Interviewer: The target is an alkylhydroperoxidase: MMERISLSNVGDTKFQKLLGHNSDILHSWSTLEDTLYNTGTLSAELKEQVRRTLAYGNECPYCMAKGRPDDVQKAEEIGVAVTFAHTFVHDRKAIDDTMFHVLKQYWTEKEIVELCAYVCFITASQQLGFLFQLQPN

The starting minibinder is: MVKVSYKDNKLYIEYKGNKIEYEVDPEEKEAIVLANLYDPDEDYSFFLLVYAKRIGENKWEIKRYPSYR

How does it sit?

Designer: All structures and outcomes here are computed, not measured. The binder lays strands 4 to 6 against target helices and loops. Its Ile32, Leu34, Leu49 and Tyr51 cover a largely nonpolar patch around target Gly79, Val80 and Val102. Binder Lys63 and Tyr65 engage target Asp96, while binder Asn36 and Ser45 meet target Asp71.

Interviewer: Binder Tyr51, on strand 5, touches target Thr98, His101 and Val102. I only have budget for mutants that improve binding. Does Y51W qualify?

Designer: It qualifies; predicted binding goes up, and this becomes the working design. Tryptophan keeps target Thr98 and Val102 but leaves His101, and binder Lys63 gains a hydrogen bond to target Thr98. The broader ring may cover this patch better.

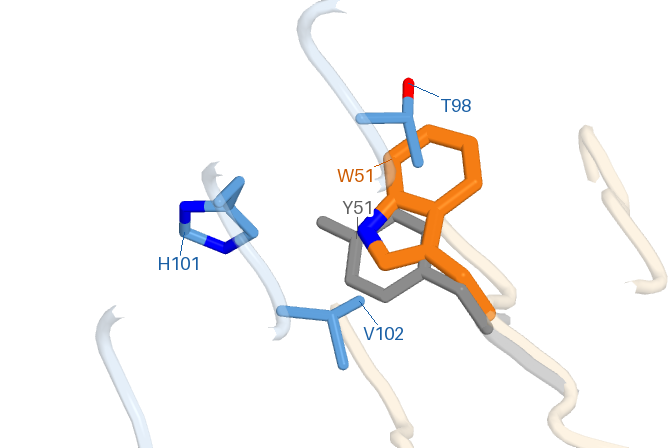
Y51W beside target Thr98, His101 and Val102, with the old side chain gray, the new one orange and target residues blue. In every panel, a dashed line is a polar contact in that particular model; the text follows the consensus of the predictions, so the two can differ.

Interviewer: Binder Glu30, on strand 4, hydrogen-bonds to target His101. In the binder's tail, the Tyr68 backbone bonds to target His86, and Arg69 forms a salt bridge with target Asp71. Does E30H/Y68S/R69K weaken or strengthen the grip?

Designer: It weakens the predicted grip greatly. None of the new residues holds a steady target contact. Those losses probably matter, but the blame can't be apportioned.

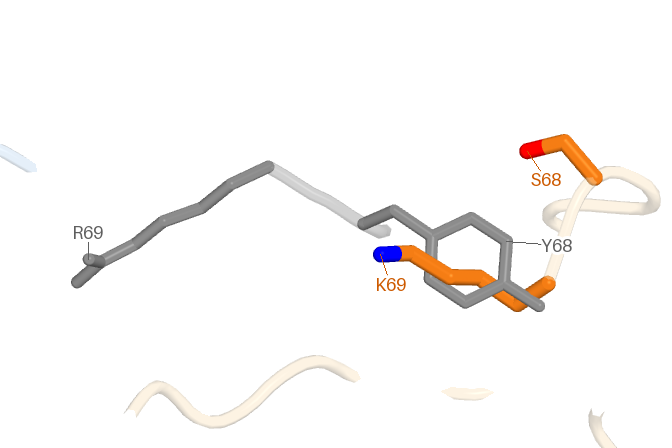
R69K and Y68S, with the old binder laid onto the new pose.

Interviewer: Binder Ser45, on strand 5, rests against target Asp71. Where does S45E land relative to the working design?

Designer: Far below it, with no reliable binding arrangement predicted. Glutamate would put a negative charge beside that aspartate, so repulsion is a likely cause.

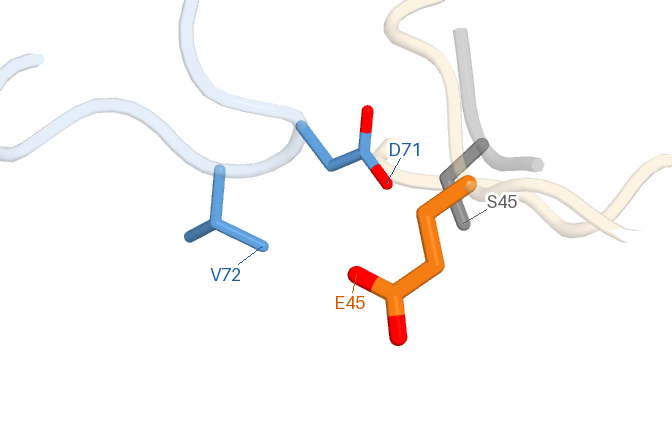
S45E laid onto the earlier pose, beside target Asp71 and Val72.

Interviewer: Ser67, in the binder's tail, touches target His86. Is S67I predicted to strengthen or weaken binding?

Designer: To weaken it. Isoleucine reaches target Val82 and Thr83 as well as His86, but binder Asn36 loses its hydrogen bond to the target Asp71 backbone, and packing shifts elsewhere. The branched side chain may fit awkwardly.

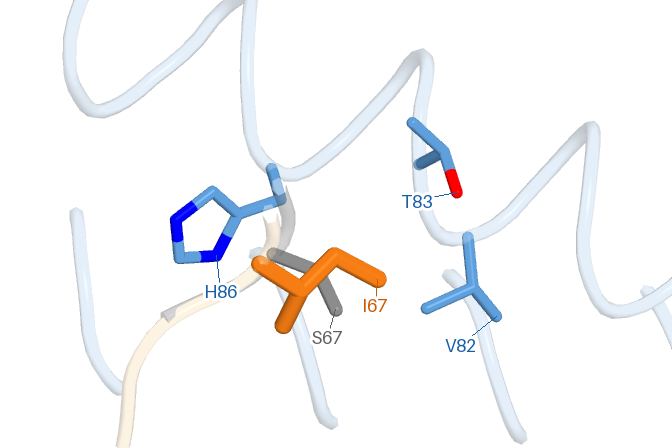
S67I beside target Val82, Thr83 and His86.

Interviewer: Binder Tyr65, on strand 6, hydrogen-bonds to target Asp96 and the backbone of target Met99, and lies against that methionine. Is Y65K worth it?

Designer: Probably not; binding is predicted to fall sharply, and the binder has no convincing placement. A flexible lysine presumably can't replace a rigid ring that both packs and positions a hydroxyl.

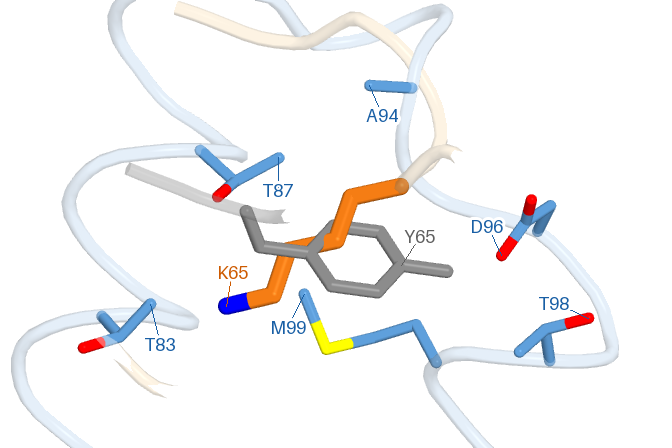
Y65K laid onto the earlier pose, near target Asp96, Thr98 and Met99.

Interviewer: Binder Phe47, on strand 5, contacts target Val72, Gln73 and Gly79. Does F47R earn a place in my budget?

Designer: It doesn't; predicted binding is flat. Of those target residues, arginine keeps only Gly79. Other contacts come and go, with binder Tyr65 adding packing against target Ala94 and Asp96, so gains may offset losses.

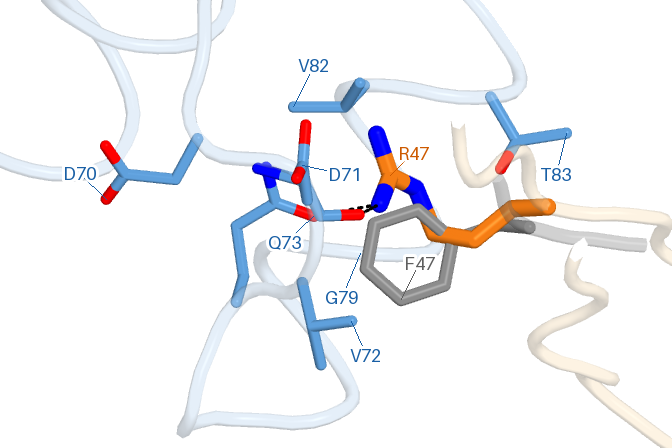
F47R near target Val72, Gln73 and Gly79.

Interviewer: Back to binder Tyr65 and its bonds to target Asp96 and Met99. Does Y65N loosen or tighten the grip?

Designer: It loosens the modelled grip severely, leaving no trustworthy complex. Asparagine can hydrogen-bond, but is probably too short to reach the same partners.

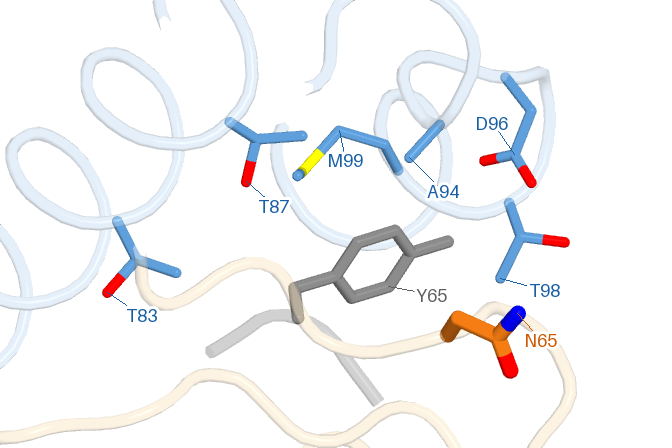
Y65N laid onto the earlier pose, near target Asp96 and Met99.

Interviewer: Glu28 sits in a binder loop without lasting target contact. Where does E28K land against the working design?

Designer: Above it in predicted binding, so the working design now carries Y51W/E28K. Lysine makes no steady contact either, and binder Pro66 loses a backbone hydrogen bond to target His86. The contacts don't explain the gain; longer-range electrostatics is one possibility.

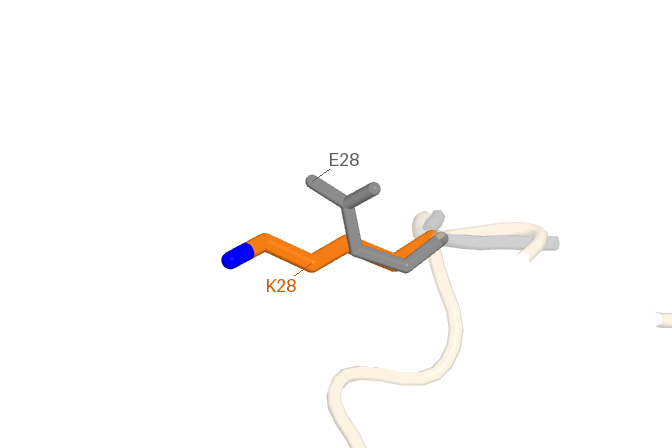
E28K, with no target residue close enough to draw.

Interviewer: Binder Arg69 pairs with target Asp71 but also lies against the like-charged target Arg68. Is R69Q predicted to strengthen or weaken binding?

Designer: To weaken it greatly. Glutamine only grazes target His86. Arginine's salt bridge and packing seem to outweigh any repulsion.

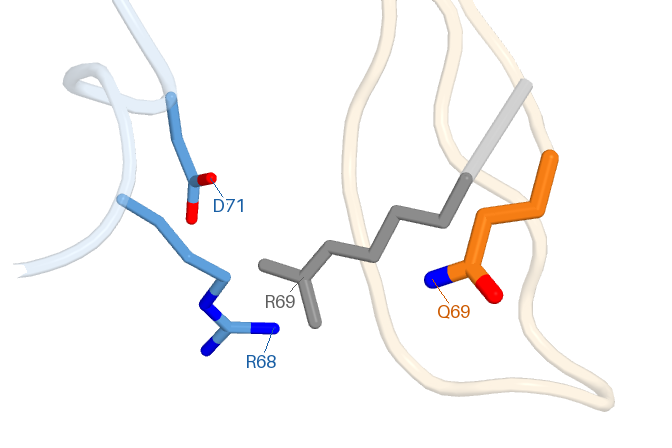
R69Q with target Arg68 and Asp71.

Interviewer: Binder Leu49, on strand 5, nestles against target Val80 and Val102. Is L49Y worth making?

Designer: Probably not; a steep fall in binding is predicted, and no dependable docking emerges. The space by those valines likely suits a compact hydrocarbon better than a large ring with a polar tip.

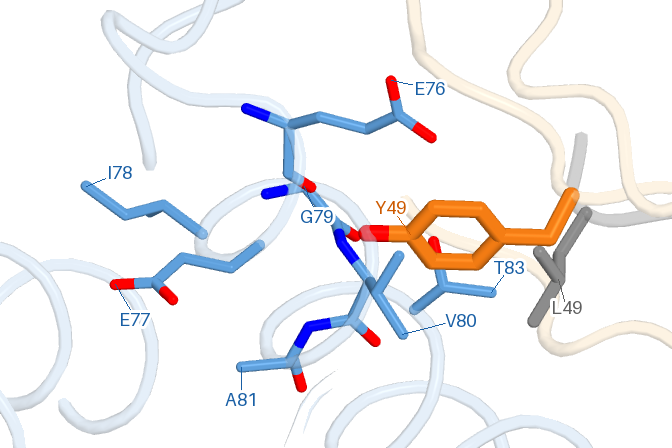
L49Y laid onto the earlier pose, near target Gly79, Val80 and Thr83.

Interviewer: Binder Tyr65 packs against target Met99 besides making its hydrogen bonds. Does Y65V qualify for the budget?

Designer: It doesn't; computed binding drops heavily, and the placement is again uncertain. Valine is hydrophobic but lacks the reach and the hydroxyl. With the lysine and asparagine results, that suggests the site needs tyrosine's combination of features.

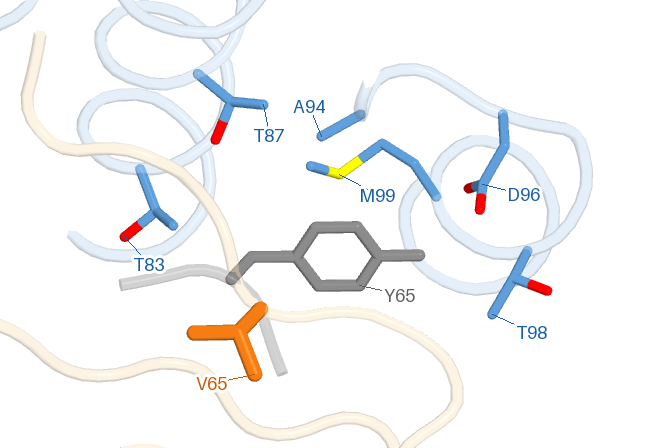
Y65V laid onto the earlier pose, near target Asp96 and Met99.

Interviewer: Binder Ser67 still touches target His86. With E28K present, does S67I weaken or strengthen the hold?

Designer: It weakens the predicted hold, this time greatly. Isoleucine again meets target Val82, Thr83 and His86, but nothing is lost elsewhere, so the contacts don't account for the drop. Touching more of the target needn't mean fitting better.

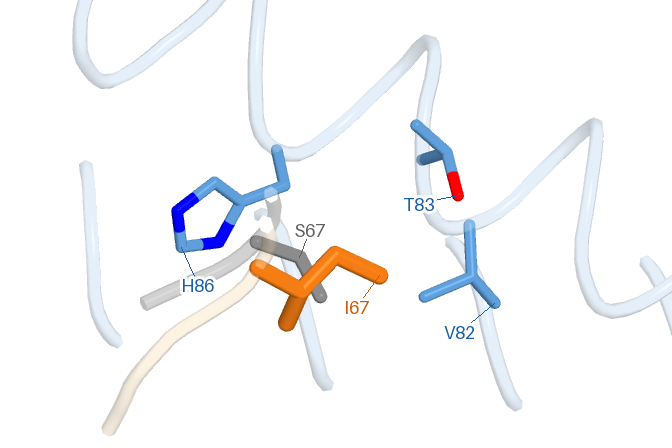
S67I against target Val82, Thr83 and His86.

Interviewer: Binder Tyr44, on strand 5, brushes target Asp71, the partner of binder Arg69. Binder Lys63, on strand 6, forms a salt bridge with target Asp96 and bonds to target Thr98. Where does Y44T/K63P/R69Q land?

Designer: Far below the working design, with no credible complex predicted. R69Q was already harmful alone. Proline removes another salt bridge and may distort the strand, though its share isn't isolated.

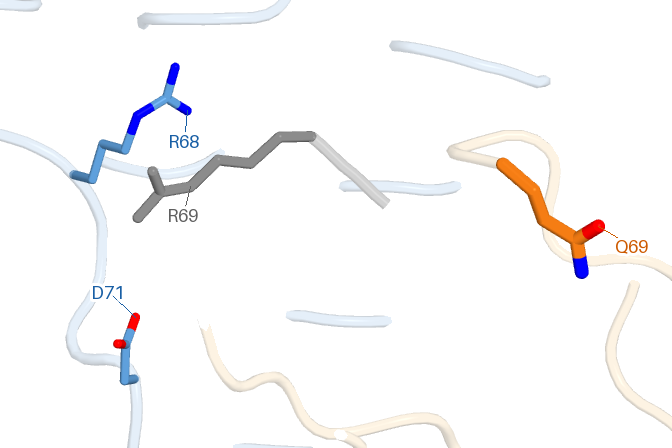
R69Q in the mutant laid onto the earlier pose, with target Arg68 and Asp71.

Interviewer: Binder Leu34, on strand 4, covers target Glu76, Gly79 and Val80. Binder Glu30 and Ser45 meet target His101 and Asp71, respectively. Is E30K/L34F/S45A predicted to strengthen or weaken binding?

Designer: To weaken it drastically, with no well-defined placement. Charge reversal near the histidine, crowding by phenylalanine or loss of the serine hydroxyl could each contribute.

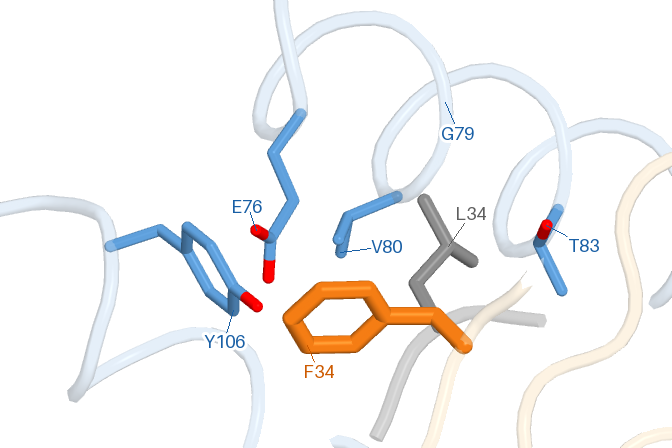
L34F in the mutant laid onto the earlier pose, near target Glu76, Gly79 and Val80.

Interviewer: What about S45N, where the binder's serine rests on target Asp71? Worth it?

Designer: Not for binding; essentially no change is expected. Asparagine keeps that contact. Tolerance of a larger, neutral residue fits the idea that glutamate's problem is charge, though length may matter too.

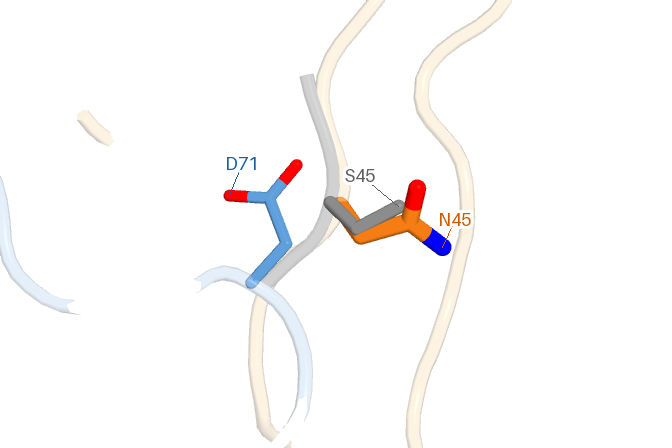
S45N beside target Asp71.

Interviewer: Binder Phe47 touches target Val72, Gln73 and Gly79. Binder Val24, in a loop, and Arg64, on strand 6, have no stable target contacts. Does V24I/F47Y/R64K make the budget?

Designer: It does; predicted binding rises, and all three mutations are kept. Tyrosine leaves target Val72, retains Gln73 and Gly79, and adds a hydrogen bond to that glutamine's backbone. Binder Ile24 and Lys64 make no steady target contact. The new bond is a plausible reason, but no mutant isolates it.

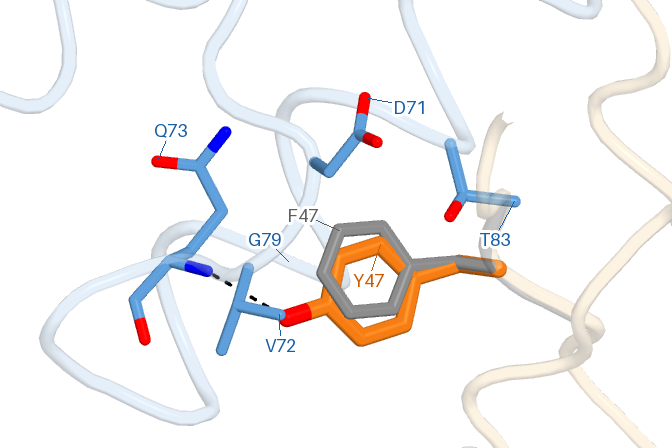
F47Y near target Val72, Gln73 and Gly79.

Interviewer: Which design comes out best overall?

Designer: The one carrying V24I/E28K/F47Y/Y51W/R64K. Its predicted binding is far better than the starting design's, and its interface is confidently modelled. Its sequence is: MVKVSYKDNKLYIEYKGNKIEYEIDPEKKEAIVLANLYDPDEDYSFYLLVWAKRIGENKWEIKKYPSYR

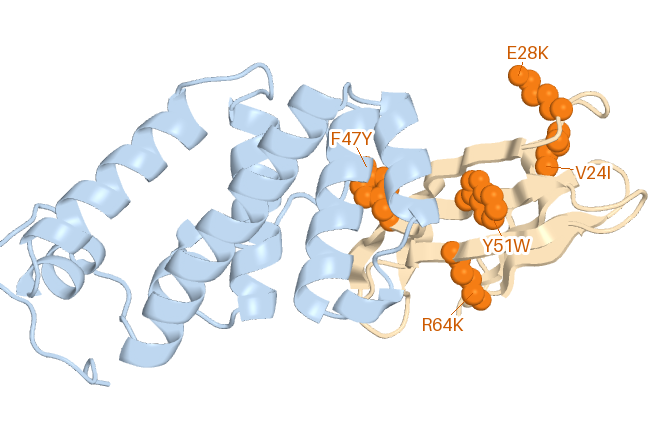
The final complex, with the target pale blue, the binder pale orange and side chains that differ from the start as orange spheres.

Interviewer: So what does this target want from a binder?

Designer: The predictions favor a hydrophobic center, with binder Leu49 and Trp51 against target Val102, flanked by binder Ile32 and Leu34. Around it they favor polar anchors: binder Tyr65 bridging target Asp96 and Met99, and binder Arg69 paired with target Asp71. Binder Lys63 and Glu30 also look worth keeping, though they change only in combinations. Binder position 47 is more tolerant, with tyrosine offering a bond to the target backbone, and lysine is favored over glutamate at 28.

On the binder, the predictions argue against glutamate at 45, where serine or asparagine serves, a bulky ring at 49, isoleucine at 67, glutamine at 69, and giving up the tyrosine at 65.